# Fitting a minibinder to the loops of a fascin domain

The target, a fascin domain-containing protein from Clonostachys, poses a mixed chemical problem. Its site is built mostly of loops, where aromatic rings lie among acidic side chains and exposed backbone. A binder must cover greasy surfaces without leaving the polar groups between them short of partners.

Target sequence: MSTLSDGSSSLNEKFSSSFGSSTPTVSDSVLGDGVGSAPEHGRTYLIIESSSGRAISVPGALVGGDRLLLQAPGEGFAAKKHWLCVEKDGYLGFQNPASGRFMGHDGSWEGGGISGVRASSTVLEQWELFTLRPHPEGGNLLLSPHTPFRLNVVTTSADGKGLEVRQNGRTTWKFIKI

Starting minibinder: GISEAELEALVDRAVEEPEGWIEVVNRLKDLGLTEEVIERAMRLLRERFGKQMTEDQFEWARQYLERLARQ

This is the structural model for those sequences.
């Protein structure tokens, strides 16, 4: 009678148990509640990598070094992790108020991306403009549209310490209001 | 620096590659970027890569070279 009613769930997927067990997104669904709104012009944020919880930070006073870093939110000076959101022409820019510098890439395309994301410009030009795309699993892709190819996402650098822009990157970011 | 002969050889090879114009743009920065050099570079790109590159890619290349010239 009703003793065999569970067949429909297994029939739908044939792999529903592995499908269900391979979805570690239960914690990600909880993260979606606080991240539903896009950053707003005139507001200041921490910009947090979803997977690591690390924040985008301006570097210290290193010679020749203006590449952005990923740091734990409590590591170093808080002001280095603050990003004022500025709208321009339908794009978003992010200025660190303490340094006056905008987040931006350095334009050097090679190997499917741009290896430098920096706080080097005091003006908001094409390389400092971004858009956001909400990700179905939570957070946002941070897109750099002024590159020679499409679908370029701010992501963690290969050494894990900084940022780069990559074609087909998957890194997502959360904007935490200050 | 790059000589004109080296640039011509690079361009001849690059037109056969799907993203070869990127390599050319990367080497054009080695010419000493003035407004005059950038305009010559953009004419070269339109002449030799006009069928490969979109208008957005031409604009990107110009902005790239102009921004490097300001540094």
């Amino acid at each position: 009678m009703s003793t065999l009613s569970d067949g429909s769930s297994s029939l739908n997927e044939k792999f529903s148990s592995s499908f269900g067990s391979s979805t570690p997104t239960v914690s990600d669904s909880v993260l979606g509640d606080g991240v539903g709104s896009a950053p707003e012009h005139g507001r200041t944020y921490l910009i947090i990598e979803s997977s690591s919880g690390r924040a985008i930070s301006v570097p210290g006073a290193l010679v020749g070094g203006d590449r952005l870093l990923l740091q734990a939110p409590g590591e170093g000076f808080a002001a280095k992790k603050h990003w004022l959101c500025v709208e321009k022409d339908g794009y978003l820019g992010f200025q660190n108020p303490a340094s006056g510098r905008f987040m931006g890439h350095d334009g050097s395309w090679e190997g499917g991306g741009i290896s430098g994301v920096r706080a080097s410009s005091t003006v908001l030009e094409q390389w400092e403009l971004f858009t956001l795309r909400p990700h179905p699993e939570g957070g946002n892709l941070l897109l750099s549209p002024h590159t020679p190819f499409r679908l370029n996402v701010v992501t963690t650098s290969a050494d894990g310490k900084g940022l780069e822009v990559r074609q087909n990157g998957r890194t997502t970011w959360k904007f935490i209001k200050i | 620096g790059i000589s004109e002969a080296e640039l011509e050889a690079l361009v001849d090879r690059a037109v056969e590659e799907p993203e070869g114009w990127i390599e050319v743009v990367n080497r054009l920065k080695d010419l000493g970027l003035t407004e005059e050099v950038i305009e010559r570079a953009m004419r070269l790109l339109r002449e030799r890569f006009g069928k490969q590159m979109t208008e957005d890619q031409f604009e990107w290349a110009r902005q790239y070279l102009e921004r490097l010239a300001r540094q």

All structures and binding effects here are model predictions, and experiments might show something different.

The 71-residue binder faces the site mainly through helices 2 and 4. Residues numbered above 100 belong to the target, and all others named here belong to the binder. Each mutant is built on and compared with the template, the best design so far.

## The two contact helices

The first mutant combines I22P, Q63K and L68K. In the starting design, Ile22 in helix 2 rests on the target's Trp109 and Phe149. In helix 4, Gln63 lies against Gln126, and Leu68 has no consistent partner. Predicted affinity rises sharply, and this becomes the template.

Pro22 keeps both aromatic contacts and adds Pro148, Lys63 only grazes Gln126, and Lys68 hydrogen-bonds to the Asp106 backbone while leaning on Trp127. Elsewhere, Trp21 reaches Phe149, and hydrogen bonds form from Trp60 to the His146 backbone and from Tyr64 to Ser108. This mutant alone cannot apportion the credit.

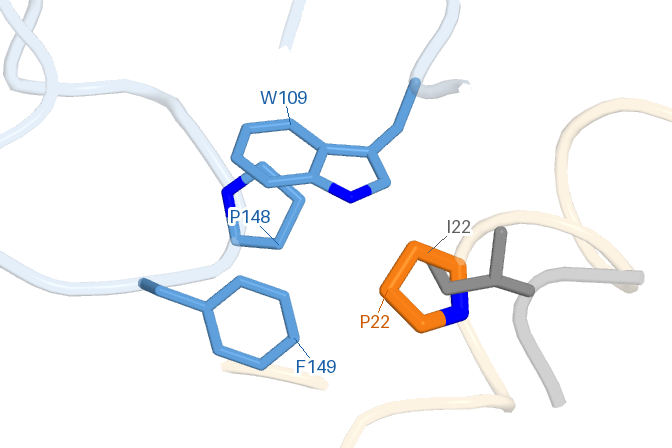
I22P beside Trp109, Pro148 and Phe149, with the old side chain gray, the new one orange and target residues blue. Here and below, any dashes link polar atoms that lie close in one sampled model; the discussion ignores those that don't recur across predictions.

## Helix 4 and the surface around Trp127

K68L returns leucine to the position touching Asp106 and Trp127. The modelled interaction gets much weaker, and no reliable binding arrangement emerges. This isolates a contribution from Lys68: both side chains offer hydrocarbon to a ring, but only lysine can donate a hydrogen bond, which probably explains the difference.

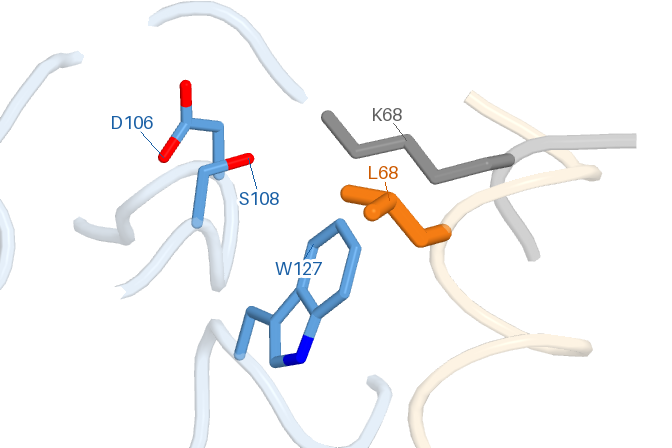
K68L overlaid on the template's pose, near Asp106, Ser108 and Trp127.

Next door, R67V replaces an arginine that forms salt bridges with Glu125 and Glu128 and lies against Trp127. Predicted affinity falls steeply. The binder's placement becomes uncertain, plausibly because short, neutral valine cannot pair with either acid.

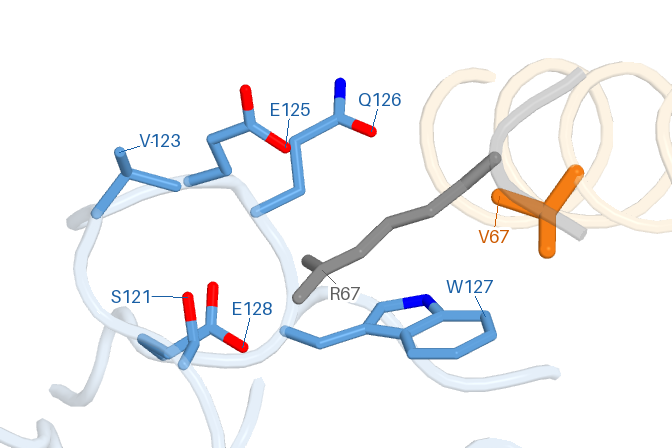
R67V with Glu125, Trp127 and Glu128.

K63Q restores glutamine where lysine makes only glancing contact with Gln126. This is expected to enhance affinity, and the mutant becomes the template, retaining Pro22 and Lys68. Gln63 also just brushes Gln126, while Trp60 gains contact with Gly107. The contacts at position 63 do not explain the improvement.

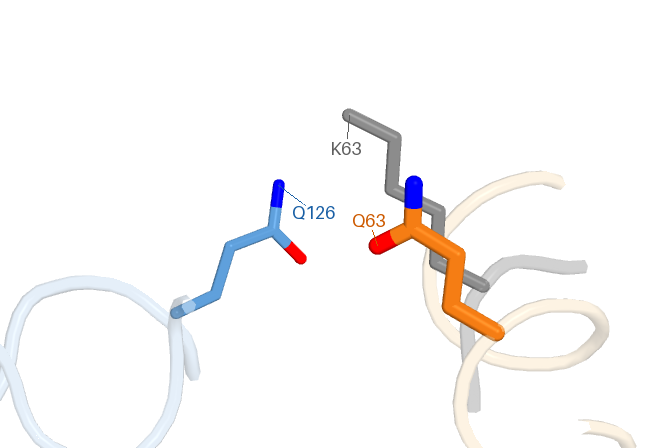
K63Q beside Gln126.

Y64K exchanges a tyrosine that covers Gly107, Ser108 and Trp127 and hydrogen-bonds to Ser108. The result is a much weaker modelled interaction. Lys64 still touches Gly107 and Trp127 and bonds to the Gly107 backbone, but the Lys68–Asp106 and Glu19–Gln167 hydrogen bonds disappear, as does the Pro22–Pro148 contact. A flexible chain may seat the binder less well than a broad ring.

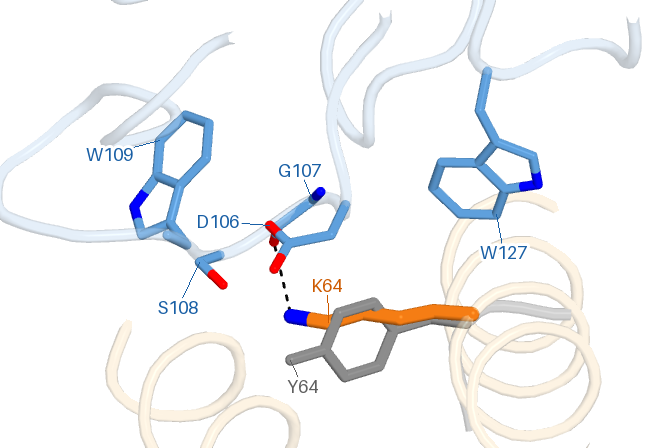
Y64K among Gly107, Ser108 and Trp127.

## Around Phe149 and Gln126

E19Q, W21F and P22W alter three neighbours of the target's Phe149. Glu19, in a loop, also hydrogen-bonds to Gln167. Trp21 also touches Pro148, and Pro22 meets both Trp109 and Pro148. Together the mutations are expected to reduce affinity greatly. No dependable pose results. Crowding by Trp22 is one possibility, but the three effects cannot be separated.

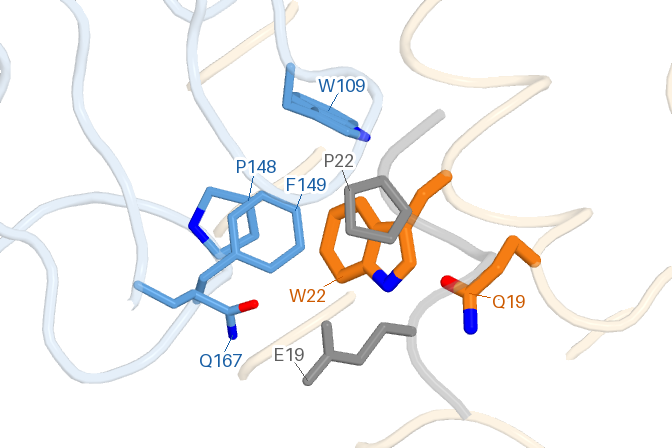
P22W and E19Q with Trp109, Pro148, Phe149 and Gln167.

Q63Y puts a ring where glutamine scarcely reaches Gln126. Predicted affinity falls a long way. Tyr63 hydrogen-bonds to Glu125 and contacts Gln126 and Trp127, but the binder shifts: Glu19 loses Phe149 and Gln167, and Trp21 loses Pro148. The local gains seem to cost a better fit elsewhere, so always inspect the whole interface.

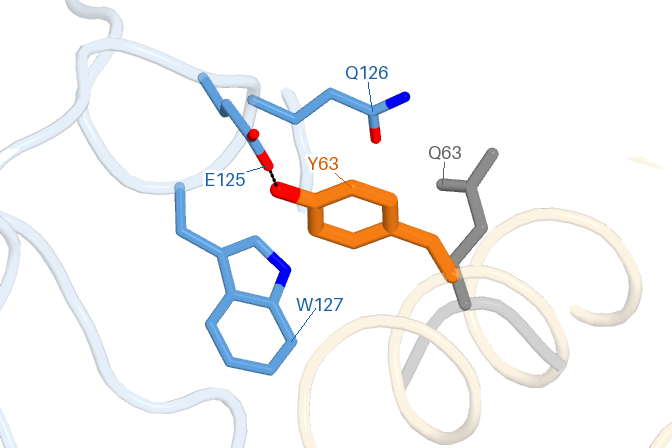
Q63Y beside Glu125, Gln126 and Trp127.

## Hydrogen bonds to the target's loops

Q57R, Y64N and K68M change three hydrogen-bonding residues along helix 4. Gln57 bonds to the Pro148 backbone, Tyr64 to Ser108, and Lys68 to the Asp106 backbone. The modelled interaction weakens greatly, with no well-defined complex. Any of the three could be responsible, although methionine shares leucine's inability to replace the Lys68 amine.

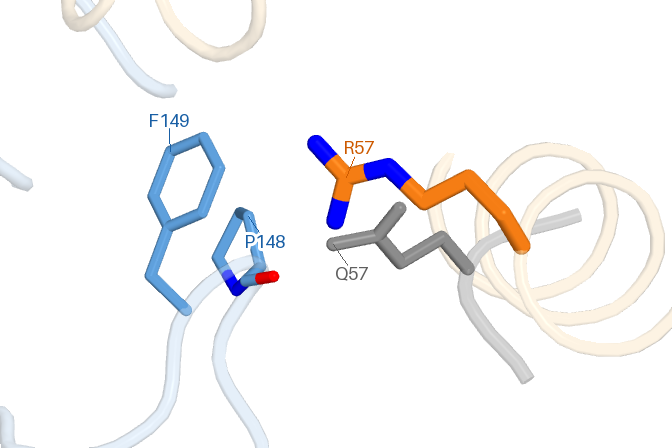
Q57R overlaid on the template's pose, near Pro148 and Phe149.

Q57S alone shortens the side chain that bonds to the Pro148 backbone. A large fall in predicted affinity follows, and the docking is unresolved. Serine is polar too, but probably cannot span the gap. A backbone hydrogen bond requires suitable distance and direction as well as a donor.

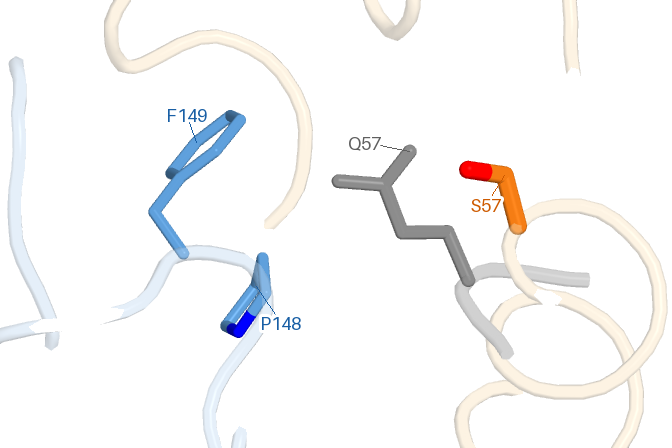
Q57S superimposed on the template's pose beside Pro148 and Phe149.

N26D, Q63R and Y64F come together. Asn26 in helix 2 touches Ser108 and bonds to the Trp109 backbone, Gln63 skims Gln126, and Tyr64 bonds to Ser108. This set is expected to reduce affinity severely, and it yields no trustworthy pose. Aspartate brings negative charge to an acidic loop, and phenylalanine lacks tyrosine's hydroxyl. Either might hurt, as might Arg63.

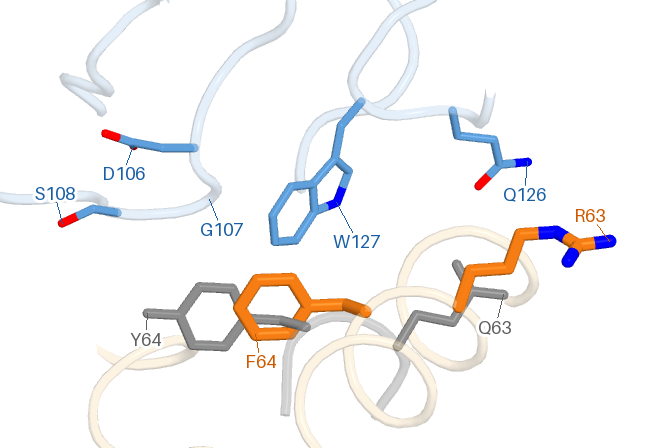
Y64F and Q63R with Gly107, Ser108, Gln126 and Trp127.

## Helix 2 against Trp109 and Pro148

E23K reverses the charge of a glutamate that lies against Trp109 and Glu110 and hydrogen-bonds to the Gly111 backbone. Predicted affinity falls sharply. Lys23 finds no lasting contact, Pro22 loses Pro148, and Asn26 loses Ser108. Glu19 leaves Gln167 for Trp109 and the Gly112 backbone. Although Glu110 might seem to invite a positive partner, Glu23 probably accepts a bond from a backbone NH, which lysine's side chain cannot do.

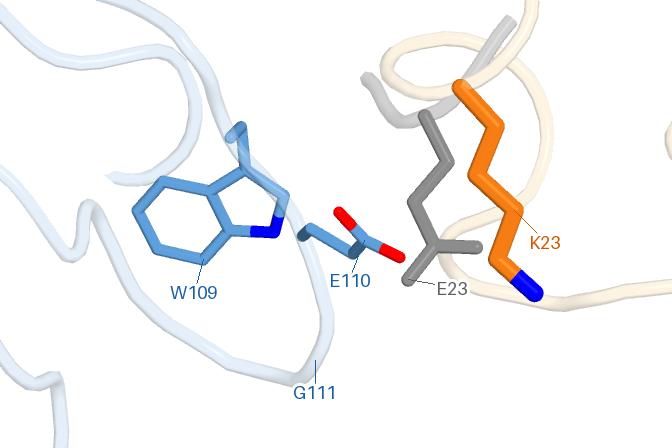
E23K beside Trp109, Glu110 and Gly111.

W21D substitutes a small acid for the indole resting on Pro148 and Phe149. The modelled interaction becomes far weaker. The binder has no convincing placement, consistent with this nonpolar patch needing a large, uncharged partner.

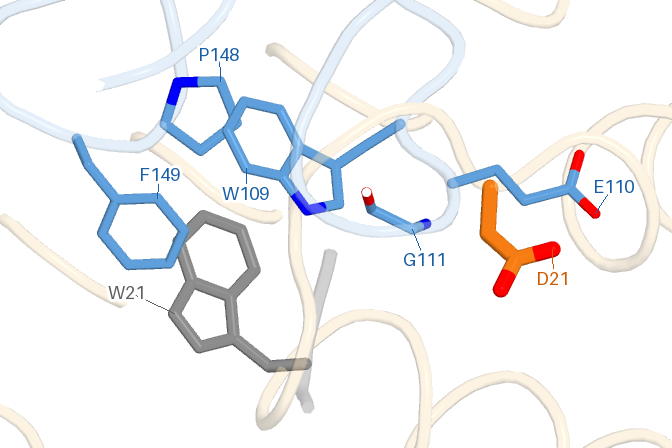
W21D overlaid on the template's pose, with Trp109, Pro148 and Phe149.

W21R, N26K and W60Y span both helices. Trp21 covers Pro148 and Phe149, and Asn26 meets Ser108 and Trp109. Trp60 sits against Gly107, Thr147 and Pro148 while bonding to the His146 backbone. Predicted affinity drops heavily, leaving the pose uncertain. A charge at position 21 may again be unsuitable, but the other mutations also alter hydrogen-bonding groups.

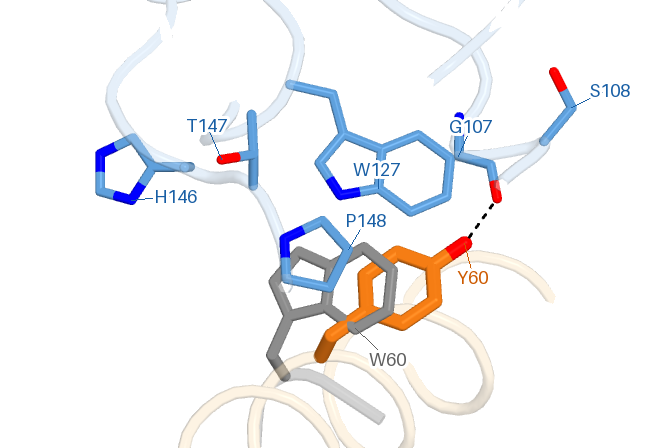
W60Y among Gly107, His146, Thr147 and Pro148.

E19D, E23N and K29R change Glu19, which contacts Phe149 and Gln167; Glu23, which meets Trp109 through Gly111; and Lys29, which hardly reaches Ser108. The combination is expected to reduce affinity substantially. No clear binding mode appears. The shorter side chains at 19 and 23 may miss their hydrogen-bond partners, though none of these mutations is tested alone.

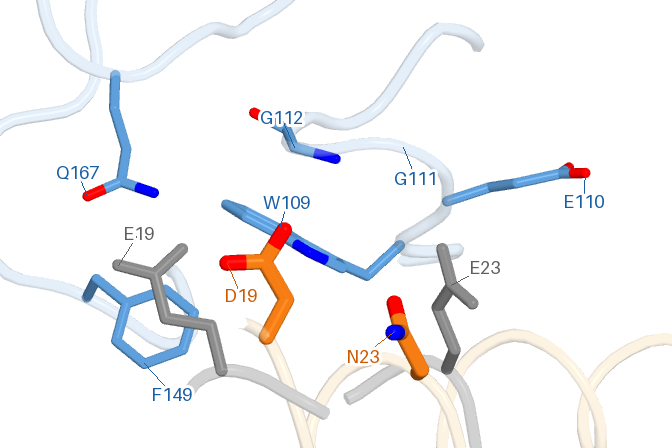
E19D and E23N overlaid on the template's pose, near Trp109, Gly111, Phe149 and Gln167.

## The central face of helix 4

Y64A trims away the ring that contacts Gly107, Ser108 and Trp127. The modelled interaction gets much weaker. Ala64 touches only Trp127, and Lys68 loses both its partners. Lys29 gains a hydrogen bond to the Gly107 backbone, Gln63 gains one to Gln126, and Trp60 reaches Trp127, but these do not compensate. As with Y64K, losing tyrosine appears to unsettle Lys68.

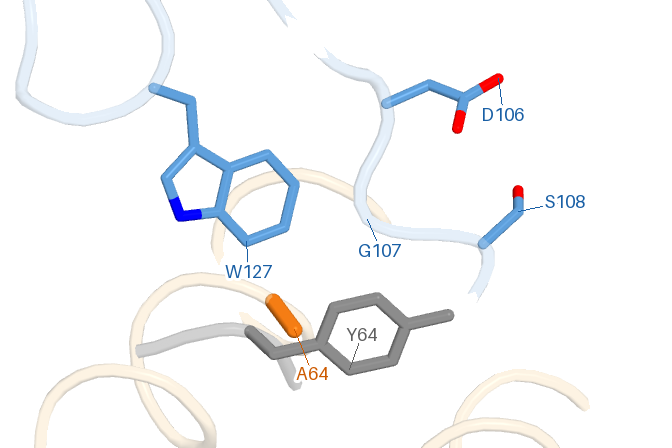
Y64A with Asp106, Gly107, Ser108 and Trp127.

R67L places leucine where arginine bridges Glu125 and Glu128 beside Trp127. Predicted affinity falls markedly, and no pose can be assigned with confidence. Leucine is larger than valine but equally uncharged, so both results point to a need for arginine's charge and reach.

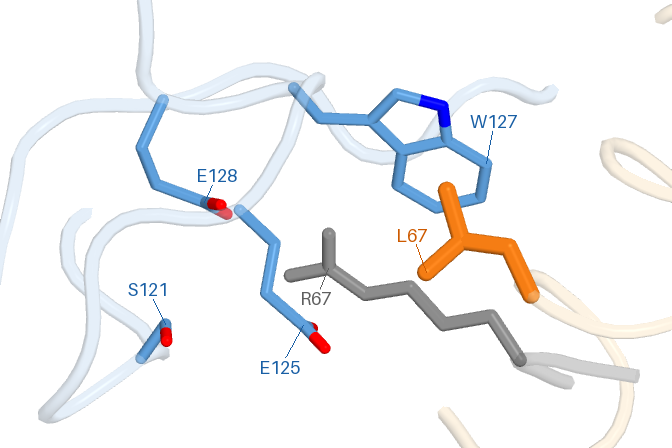
R67L superimposed on the template's pose, near Glu125, Trp127 and Glu128.

W60Q replaces the indole that touches Gly107, Thr147 and Pro148 and bonds to the His146 backbone. This is expected to reduce affinity greatly. The complex is poorly defined. Glutamine can still donate a hydrogen bond, so the ring's breadth and rigidity probably matter too.

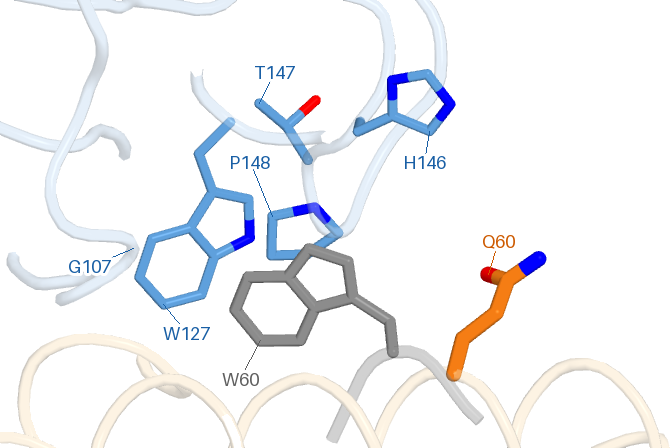
W60Q among Gly107, His146, Thr147 and Pro148.

## The interface as a whole

The best design is the template established by K63Q. It differs from the start by I22P and L68K, and its predicted affinity is far higher, with a confidently modelled interface.

Final sequence: GISEAELEALVDRAVEEPEGWPEVVNRLKDLGLTEEVIERAMRLLRERFGKQMTEDQFEWARQYLERKARQ

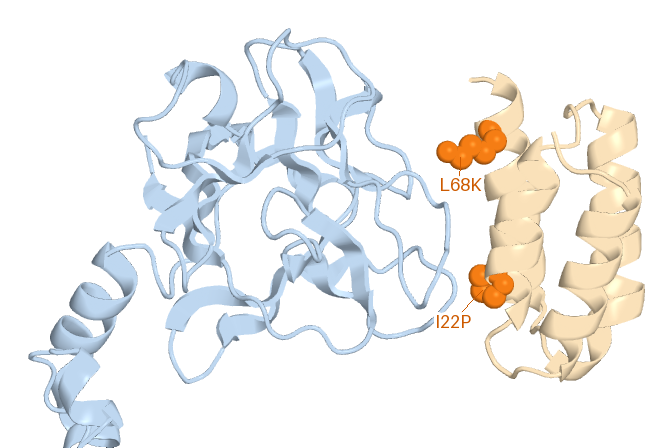
The final complex, with the target pale blue, the binder pale orange and the side chains changed by I22P and L68K as orange spheres.

The predictions favor broad aromatic side chains at three binder positions: Trp21 on Pro148 and Phe149, Trp60 between Gly107 and the His146–Pro148 stretch, and Tyr64 across Gly107, Ser108 and Trp127. They also favor long, positive side chains beside Trp127, with Arg67 pairing with Glu125 and Glu128 and Lys68 reaching the Asp106 backbone. Glu23 and Gln57 supply further backbone hydrogen bonds, and glutamine is preferred to lysine or tyrosine at the peripheral position 63.

Glu19, Pro22 and Asn26 fit the modelled interface, but change only alongside other residues, so their individual worth is uncertain. The salt bridge from Arg70 to Glu125 is untested.

The predictions argue against replacing the aromatics with small or charged residues, putting aliphatic side chains at 67 or 68, shortening Gln57, or making position 23 positive simply because the site is acidic.